# Nanobody variants at a helical surface of FliS

## The starting interface

The starting design is a 120-residue nanobody (VHH) that sits against helices of the flagellar protein FliS from Sphingorhabdus. All structures and outcomes described here are computed predictions, untested by experiment.

Target sequence: MLNPNYSRASAHYRTLALSSQIESADPHHLVALLYDELLLCINILTVQASKCDSLLLDPQAHRARSIIVALRAGLNFESGELAETLAGLYAALASELEDRLANPDPLRFAELRAGIESLAAAWKAIAER

Starting nanobody: QVQLVESGGGMVQPGGSLRLSCAASGFNIRSSRISWVRRAPGKGPEWVSTIDIGPGTTDYADSVKGRFTISRDNAKNTLYLQMNSLKPEDTALYYCAKAKFFRPGEYEYWGQGTQVTVSS

The two are predicted to dock like this:
């Protein structure tokens, strides 16, 4: 049985309209899905970045923000150094996303995407140990 | 208040070894991407090595690969650079710097630096 913190996080993930598999997936699988969805949002925003003076109201920006909220909510399952490490990184990610949404540039979105990929790889290495 | 303090520099003959330390305060080095950067006399800054978050994936400039090892002690909140097989070309002021995780090549905090001199 999932503890109450997992159930609350799972409900939040379902708000993001992720697949029904979320209800049966372990927390690590849920985080991996969130990173994949975030990268898809960033790819779309990157394409749009050369076309717009601002992406602050873009639907993909709203989705990316919601995914970051879900990643931060998932920290309720973690404690100690892992939670502290990820909390700081997710705060930085949220801030850097807003900066790029306000001042769109495909190269700056590509930098952000690479950072998210690095964070996802670090998460996998930390979580599997 | 964020602070980085380097130490361990000095004069050493070619082929020698030194270990630099960088004591961090005001943030957790485990949750930060931290680099060593050096500035040789009359030259601009040169990236040396970076240790990443978590288990600490490391990367090195080609000029130091195999000779230098970056590491950290999370309990002491201290970063290290073990420098072996030192060459006169390694003479520089060595800084540790806290990188902006999502902005490659940008640093938000720097130490004062520690001088390494490699000469006969």
């Amino acid at each position: 049985m999932l503890n109450p913190n997992y159930s609350r996080a799972s409900a939040h993930y379902r708000t993001l309209a992720l697949s029904s598999q979320i209800e049966s997936a372990d927390p690590h699988h849920l985080v991996a899905l969130l990173y994949d969805e975030l990268l898809l949002c960033i790819n779309i925003l990157t394409v749009q970045a050369s076309k717009c003076d601002s992406l602050l109201l873009d639907p993909q920006a709203h989705r990316a923000r919601s995914i970051i909220v879900a990643l931060r909510a998932g920290l309720n399952f973690e404690s100690g150094e892992l939670a502290e490490t990820l909390a700081g990184l997710y705060a930085a990610l949220a801030s850097e996303l807003e900066d790029r949404l306000a001042n769109p540039d495909p190269l700056r979105f590509a930098e952000l995407r690479a950072g998210i990929e690095s964070l996802a790889a670090a998460w996998k290495a930390i979580a599997e140990r | 208040q964020v602070q980085l303090v380097e130490s361990g520099g000095g004069m050493v003959q070619p082929g020698g070894s030194l270990r630099l330390s960088c004591a961090a305060s005001g943030f957790n080095i485990r949750s930060s991407r931290i680099s060593w950067v050096r500035r040789a006399p009359g030259k601009g800054p040169e990236w040396v090595s970076t240790i990443d978050i978590g288990p600490g994936t490391t990367d090195y400039a080609d000029s130091v690969k195999g000779r230098f090892t970056i590491s950290r002690d999370n309990a002491k909140n201290t970063l290290y650079l073990q420098m072996n097989s030192l060459k006169p070309e390694d003479t520089a002021l060595y800084y540790c710097a806290k990188a902006k995780f999502f902005r490659p090549g940008e640093y938000e905090y720097w130490g004062q630096g520690t001088q390494v001199t490699v000469s006969s």

Numbering is sequential along each chain and follows no antibody scheme. CDR3 supplies most of the interface. Binder F101 lies against target L89, G115, S118 and L119, while binder F102 covers target A92, L93, E96, L112 and G115 and makes a backbone hydrogen bond to target R100. Binder R103 pairs with target E96 and D99, and binder P104 rests on target E111.

In CDR1, S31 contacts target T85 and R33 hydrogen-bonds to target S118. In CDR2, I53 meets target A122. Each candidate is built from and compared with the template, the best design up to that point. Mutations always refer to the binder.

## Contacts across the three loops

S31L+R103E makes the nanobody bind far worse in the prediction. In the template, binder S31 touches target T85, and binder R103 forms salt bridges with target E96 and D99 while lying near target R100 and R108. The candidate cannot be placed reliably. Putting a glutamate beside two acidic residues plausibly costs more than the nearby arginines return, although the two mutations are not separated here.

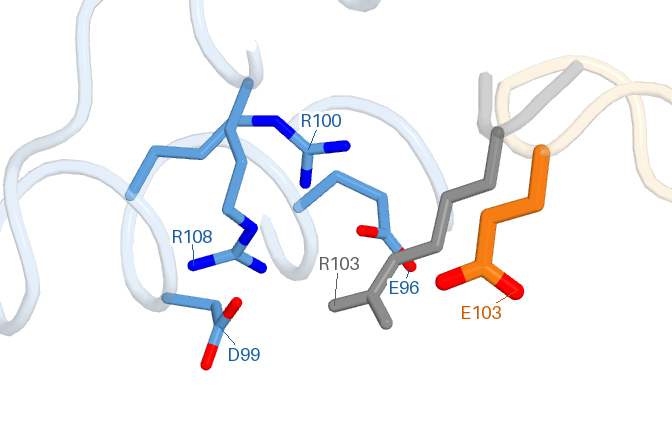
R103E is shown with the old side chain in gray, the new one in orange, and target E96, D99, R100 and R108 in blue. Each close-up shows one of several predicted models, with close polar atoms joined by dashes; the text follows the consensus of the predictions, so the two can differ.

If P55I+F101W is introduced, binding is predicted to weaken. Binder P55 only grazes target A125, whereas binder F101 sits among target L89, G115, S118 and L119. No dependable pose emerges for the candidate. Tryptophan may be too bulky for that site, but replacing proline could also alter the shape of CDR2. Neither mutation is kept.

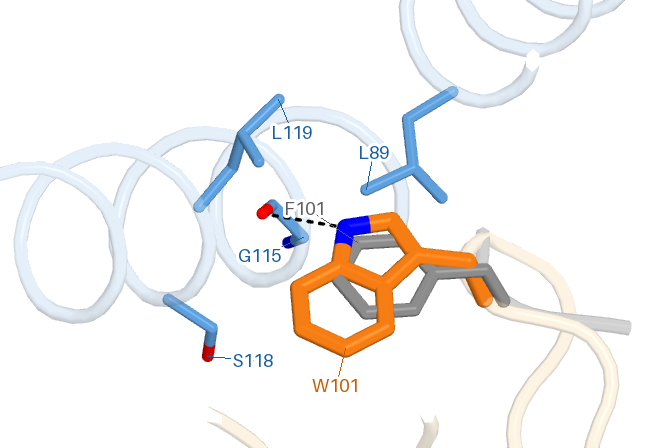
F101W is shown with target L89, G115, S118 and L119.

Swapping in S31Q leaves the nanobody an about equally good predicted binder. Glutamine rests on target T85 just as serine does, so the longer polar side chain appears to add nothing useful. The template retains serine.

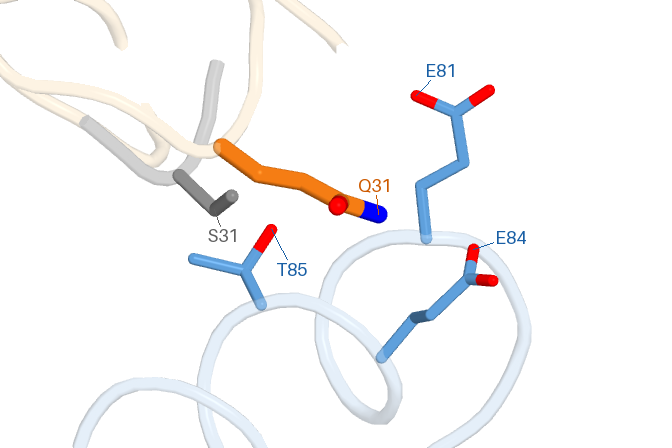
S31Q is shown near target E81, E84 and T85.

Benchmarked against the template, S31G+F102R ranks far lower for predicted binding. Glycine removes the side chain that meets target T85, and arginine replaces the ring lying on target A92, L93, E96, L112 and G115. The candidate's placement is uncertain. A charged group probably suits this largely nonpolar patch poorly, though added flexibility in CDR1 may contribute.

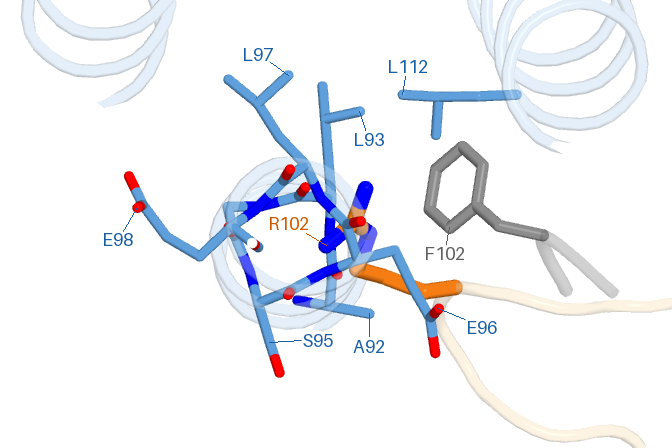
F102R, with the candidate laid onto the template's pose, is shown beside target residues including A92, L93, E96 and L112.

R33L+I53M likely disfavors complex formation, by a large margin. Leucine cannot reproduce the hydrogen bond from binder R33 to target S118, and methionine puts a more flexible chain where binder I53 meets target A122. Without a trustworthy pose or either single mutation, the loss cannot be assigned to one of them. The starting design remains the template.

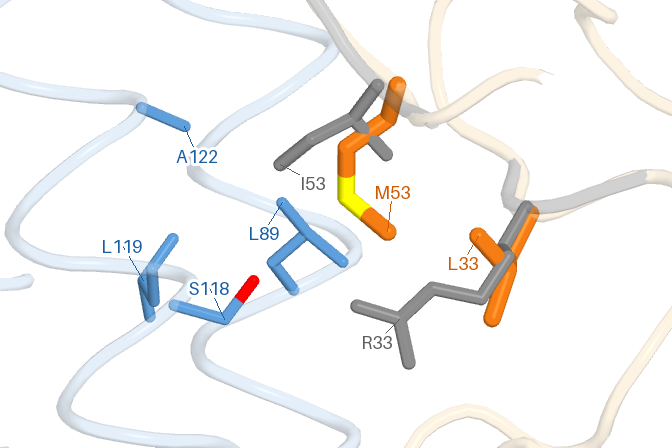
R33L+I53M, overlaid on the template's pose, is shown with target L89, S118, L119 and A122.

## CDR3 against the helices

F101L makes the nanobody a better predicted binder. Leucine keeps the contacts with target G115 and L119 and, in this model, gives up those with target L89 and S118, while binder I53 gains a contact with target S118. Because glycine has no side chain, a residue over target G115 approaches the helix backbone closely, and leucine may fit there more easily than a rigid ring. This candidate becomes the template.

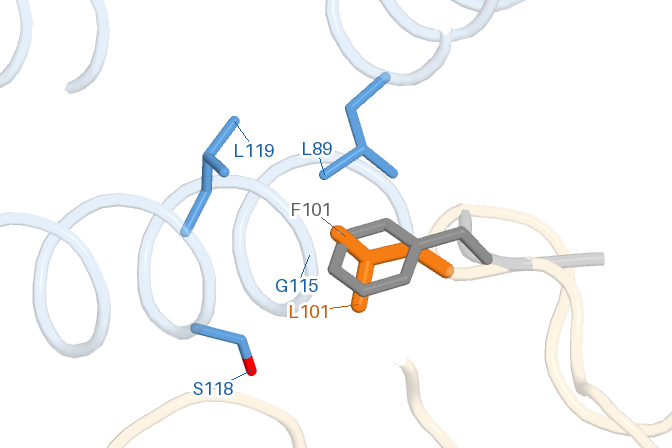
F101L is shown among target L89, G115, S118 and L119.

If R103H is introduced, modelled binding weakens. Histidine still touches target E96 and hydrogen-bonds to it, but the salt bridges to target E96 and D99 disappear. Binder F102 also loses a contact with target I116 that it makes in the current template. The shorter, mostly neutral side chain avoids the like charges of target R100 and R108, yet that relief apparently does not repay the lost ion pairs. Arginine stays.

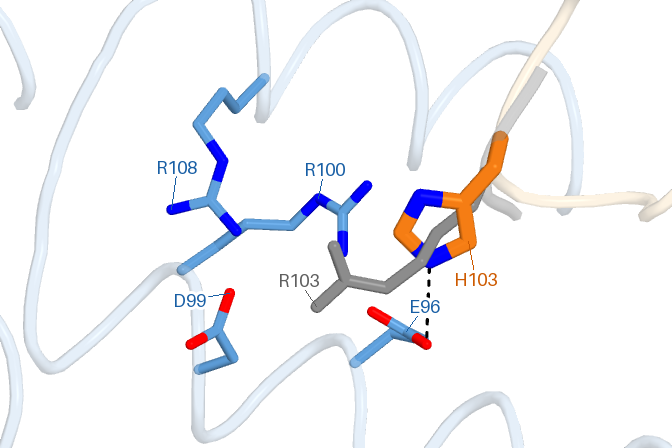
R103H is shown with target E96, D99, R100 and R108.

## The CDR1 and CDR2 side

Swapping in N28L+I53L leaves the nanobody a stronger predicted binder. Binder N28 scarcely reaches target E81, whereas L28 lies against target E81 and L82. At binder position 53, leucine meets target S118, L119 and A122, as isoleucine does in the template. The added CDR1 packing is the more visible explanation, but a better fit at position 53 cannot be excluded. Both mutations are carried forward.

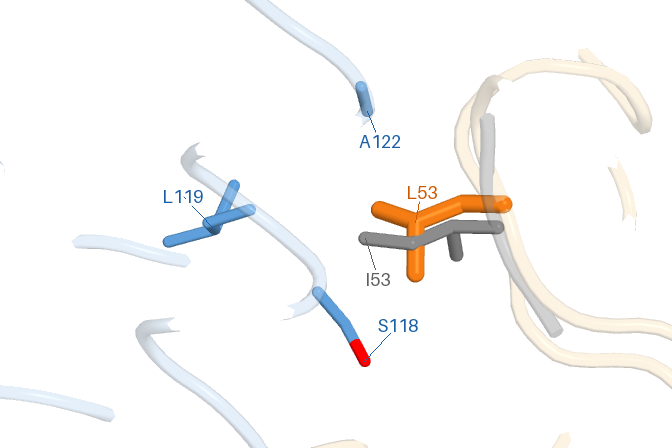
I53L is shown against target S118, L119 and A122.

Compared with this template, S31L ranks far higher for predicted binding. Serine here only skims target L82, T85 and L89, while leucine contacts target T85, A122 and I126, bridging two helical segments. Binder G26 also gains a backbone hydrogen bond to target E81, and binder R30 comes to rest on target I126. Leucine probably fills a nonpolar gap and seats the whole loop more closely.

S31L joins the template. Its effect alone suggests that R103E drives the loss in S31L+R103E, although the backgrounds differ.

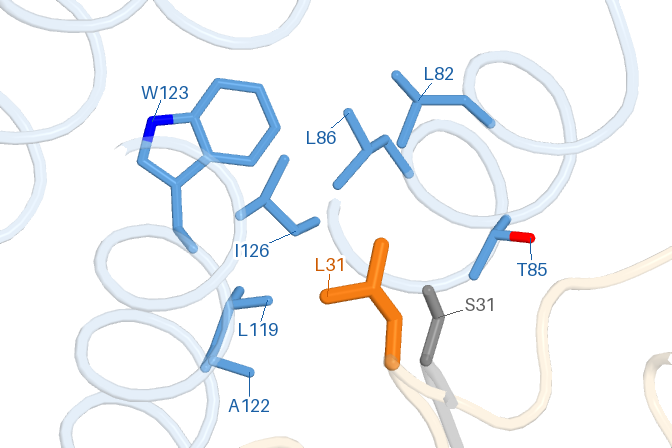
S31L is shown with target L82, T85, L86, L119, A122, W123 and I126.

L28V likely leaves complex formation about unchanged. Valine preserves both the packing against target E81 and L82 and the backbone hydrogen bond to target T85. A smaller aliphatic residue seems sufficient at this edge of the interface, and the template keeps leucine.

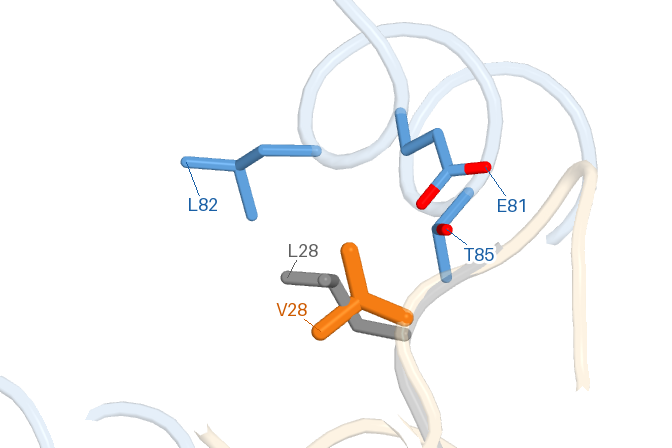
L28V is shown beside target E81, L82 and T85.

R30L makes little difference to predicted binding. Arginine and leucine both lean on target I126, which suggests that this contact depends on the hydrocarbon part of the side chain and has little need of a charge. The mutation is not adopted.

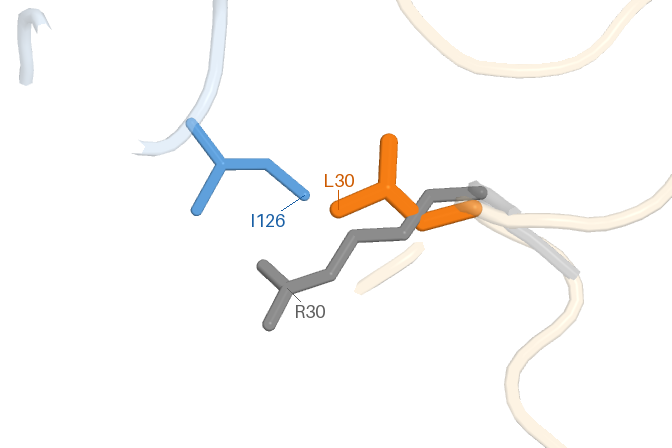
R30L is shown next to target I126.

If L31F is introduced, binding is expected to stay about the same. Phenylalanine retains the contacts with target A122 and I126, loses the one with target T85, and reaches target L82, L86, L119 and W123. The site evidently has room for a ring, but the contacts do not explain why the broader packing brings no gain. Leucine remains in the template.

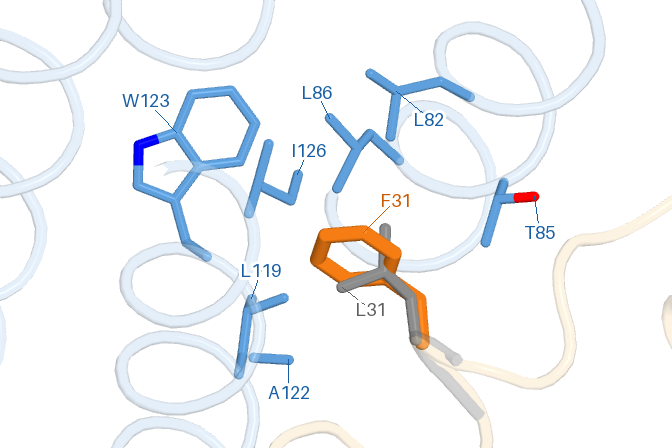
L31F is shown among target L82, T85, L86, L119, A122, W123 and I126.

## The helical face from target L112 to I126

Swapping in F27L+L101F leaves the nanobody a far weaker predicted binder. Binder position 27 only brushes target E81 and T85 with either residue. Binder L101 contacts target L89 and G115 in the current template, and phenylalanine extends this to target S118 and L119. Meanwhile, binder F102 loses target I116 and binder P104 loses target E111. The ring may displace its CDR3 neighbors, although F27L could also disturb the structure of CDR1.

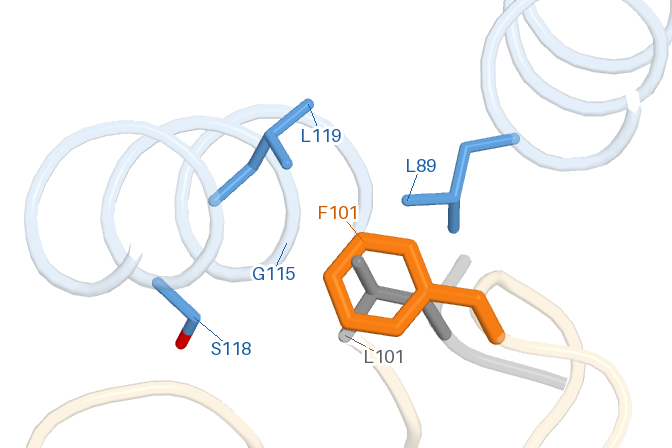
L101F, from the paired mutations, is shown with target L89, G115, S118 and L119.

Set against the template, F102D ranks far lower for computed binding. Phenylalanine spans target A92, L93, E96, L112, G115 and I116, with a backbone hydrogen bond to target R100. The candidate adopts a different pose, in which aspartate lies by target A122 and A125 instead. A short, charged side chain is probably unable to occupy the original nonpolar patch, particularly beside the acidic target E96.

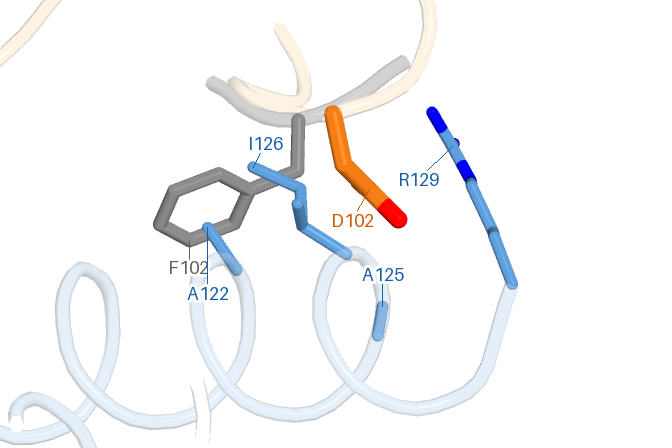
F102D, with the template laid onto the candidate's pose, is shown near target A122, A125, I126 and R129.

L53F likely disfavors complex formation strongly. Leucine contacts target S118 and A122, and phenylalanine keeps both while adding target L119. These contacts alone do not account for the loss. One possibility is that the space between CDR2 and the helix is too tight to hold a ring without strain.

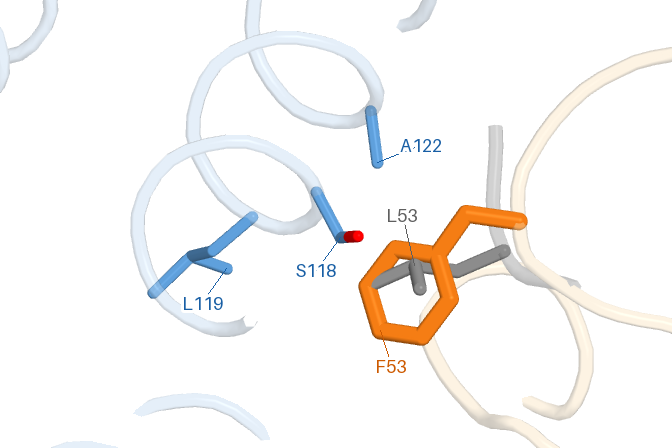
L53F is shown against target S118, L119 and A122.

L101F alone makes the nanobody bind far worse in the prediction. The ring adds target L119 to leucine's contacts with target L89 and G115, but binder F102 again loses target I116. Binder R103 also moves away from the like-charged target R100, with no evident benefit. This mutation is therefore sufficient for a large loss without F27L, supporting the inference that bulk at binder position 101 unsettles the adjacent F102.

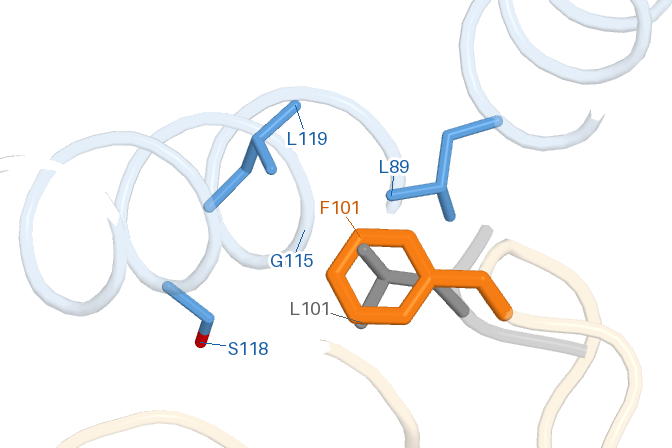
The single mutation L101F is shown with target L89, G115, S118 and L119.

If L31F+L53F is introduced, predicted binding weakens sharply. Binder F31 keeps leucine's contacts and adds target L82, L86, L89, L119 and W123. Binder F53 also reaches target L119, alongside target S118 and A122, and binder L28 gains packing on target T85. Since L31F alone is about neutral and L53F alone is strongly unfavorable, position 53 is the likely cause, and the wider CDR1 contact does not compensate.

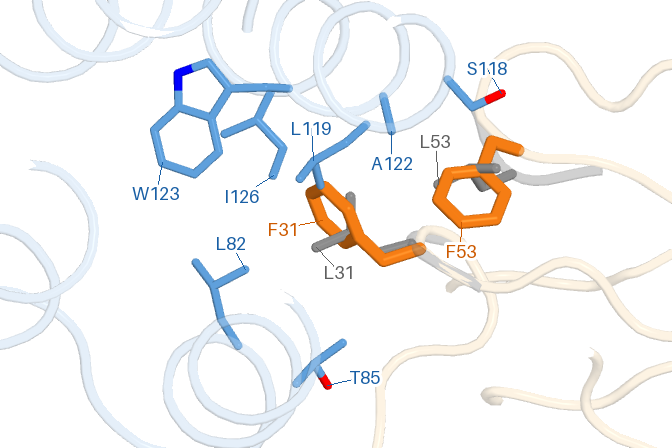
L31F+L53F is shown with target L82, T85, S118, L119, A122, W123 and I126.

Swapping in F102N leaves a far weaker predicted binder. The ring that covers the patch around target L93, L112 and I116 is gone, and the candidate has no reliable docking position. Asparagine is neutral, so charge alone is unlikely to explain the results with aspartate and arginine at this position. The loss of a large nonpolar surface fits all three. The template is unchanged.

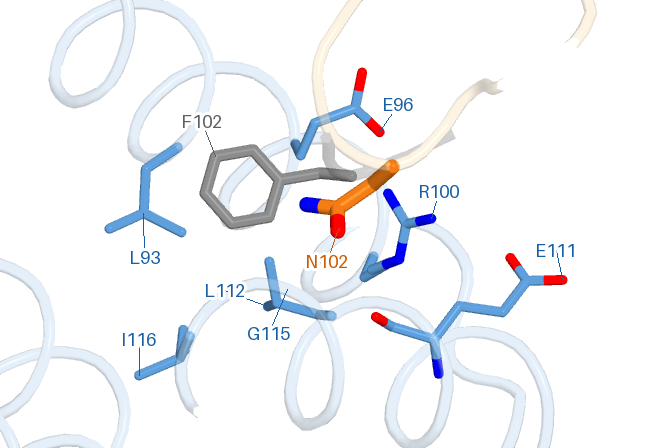
F102N is shown with target L93, E96, R100, E111, L112, G115 and I116.

## The complete interface

The best design of the series carries N28L+S31L+I53L+F101L. It ranks far above the starting design for predicted binding, and its interface is modelled with confidence.

Final nanobody: QVQLVESGGGMVQPGGSLRLSCAASGFLIRLSRISWVRRAPGKGPEWVSTIDLGPGTTDYADSVKGRFTISRDNAKNTLYLQMNSLKPEDTALYYCAKAKLFRPGEYEYWGQGTQVTVSS

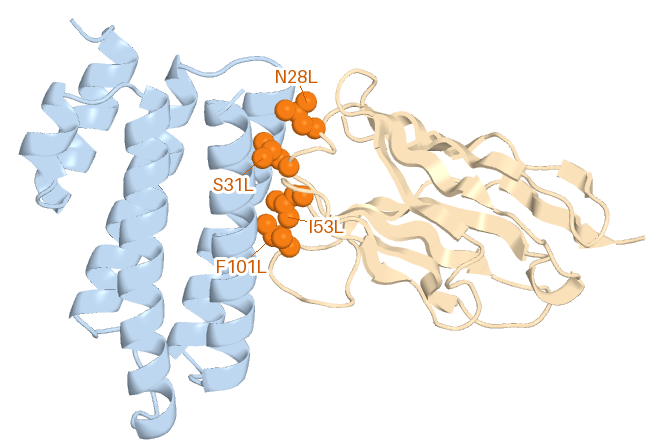
The final complex is shown with the target in pale blue, the binder in pale orange, and side chains that differ from the start as orange spheres.

The predictions favor a binder that lays well-fitted nonpolar side chains along the FliS helices, with a positive charge at the acidic edge. In CDR3, they favor phenylalanine at 102 over target L93, L112 and I116, leucine at 101 against target L89 and G115, and arginine at 103 for salt bridges with target E96 and D99.

In CDR1, position 31 does best with a sizeable hydrophobic residue reaching target A122 and I126, and leucine and phenylalanine serve about equally. Binder position 28 accepts leucine or valine, and position 30 arginine or leucine. In CDR2, leucine at 53 suits the surface at target S118 and A122, though its advantage over isoleucine is not isolated. The contacts of binder R33 with target S118 and binder P104 with target E111 persist, but neither is tested alone.

The predictions argue against polar or charged residues at binder position 102, against giving up arginine at 103, and against aromatic rings at 53 or 101. At those last two positions, phenylalanine touches more of the target than leucine yet ranks lower, so the fit of a side chain appears to matter more than its reach.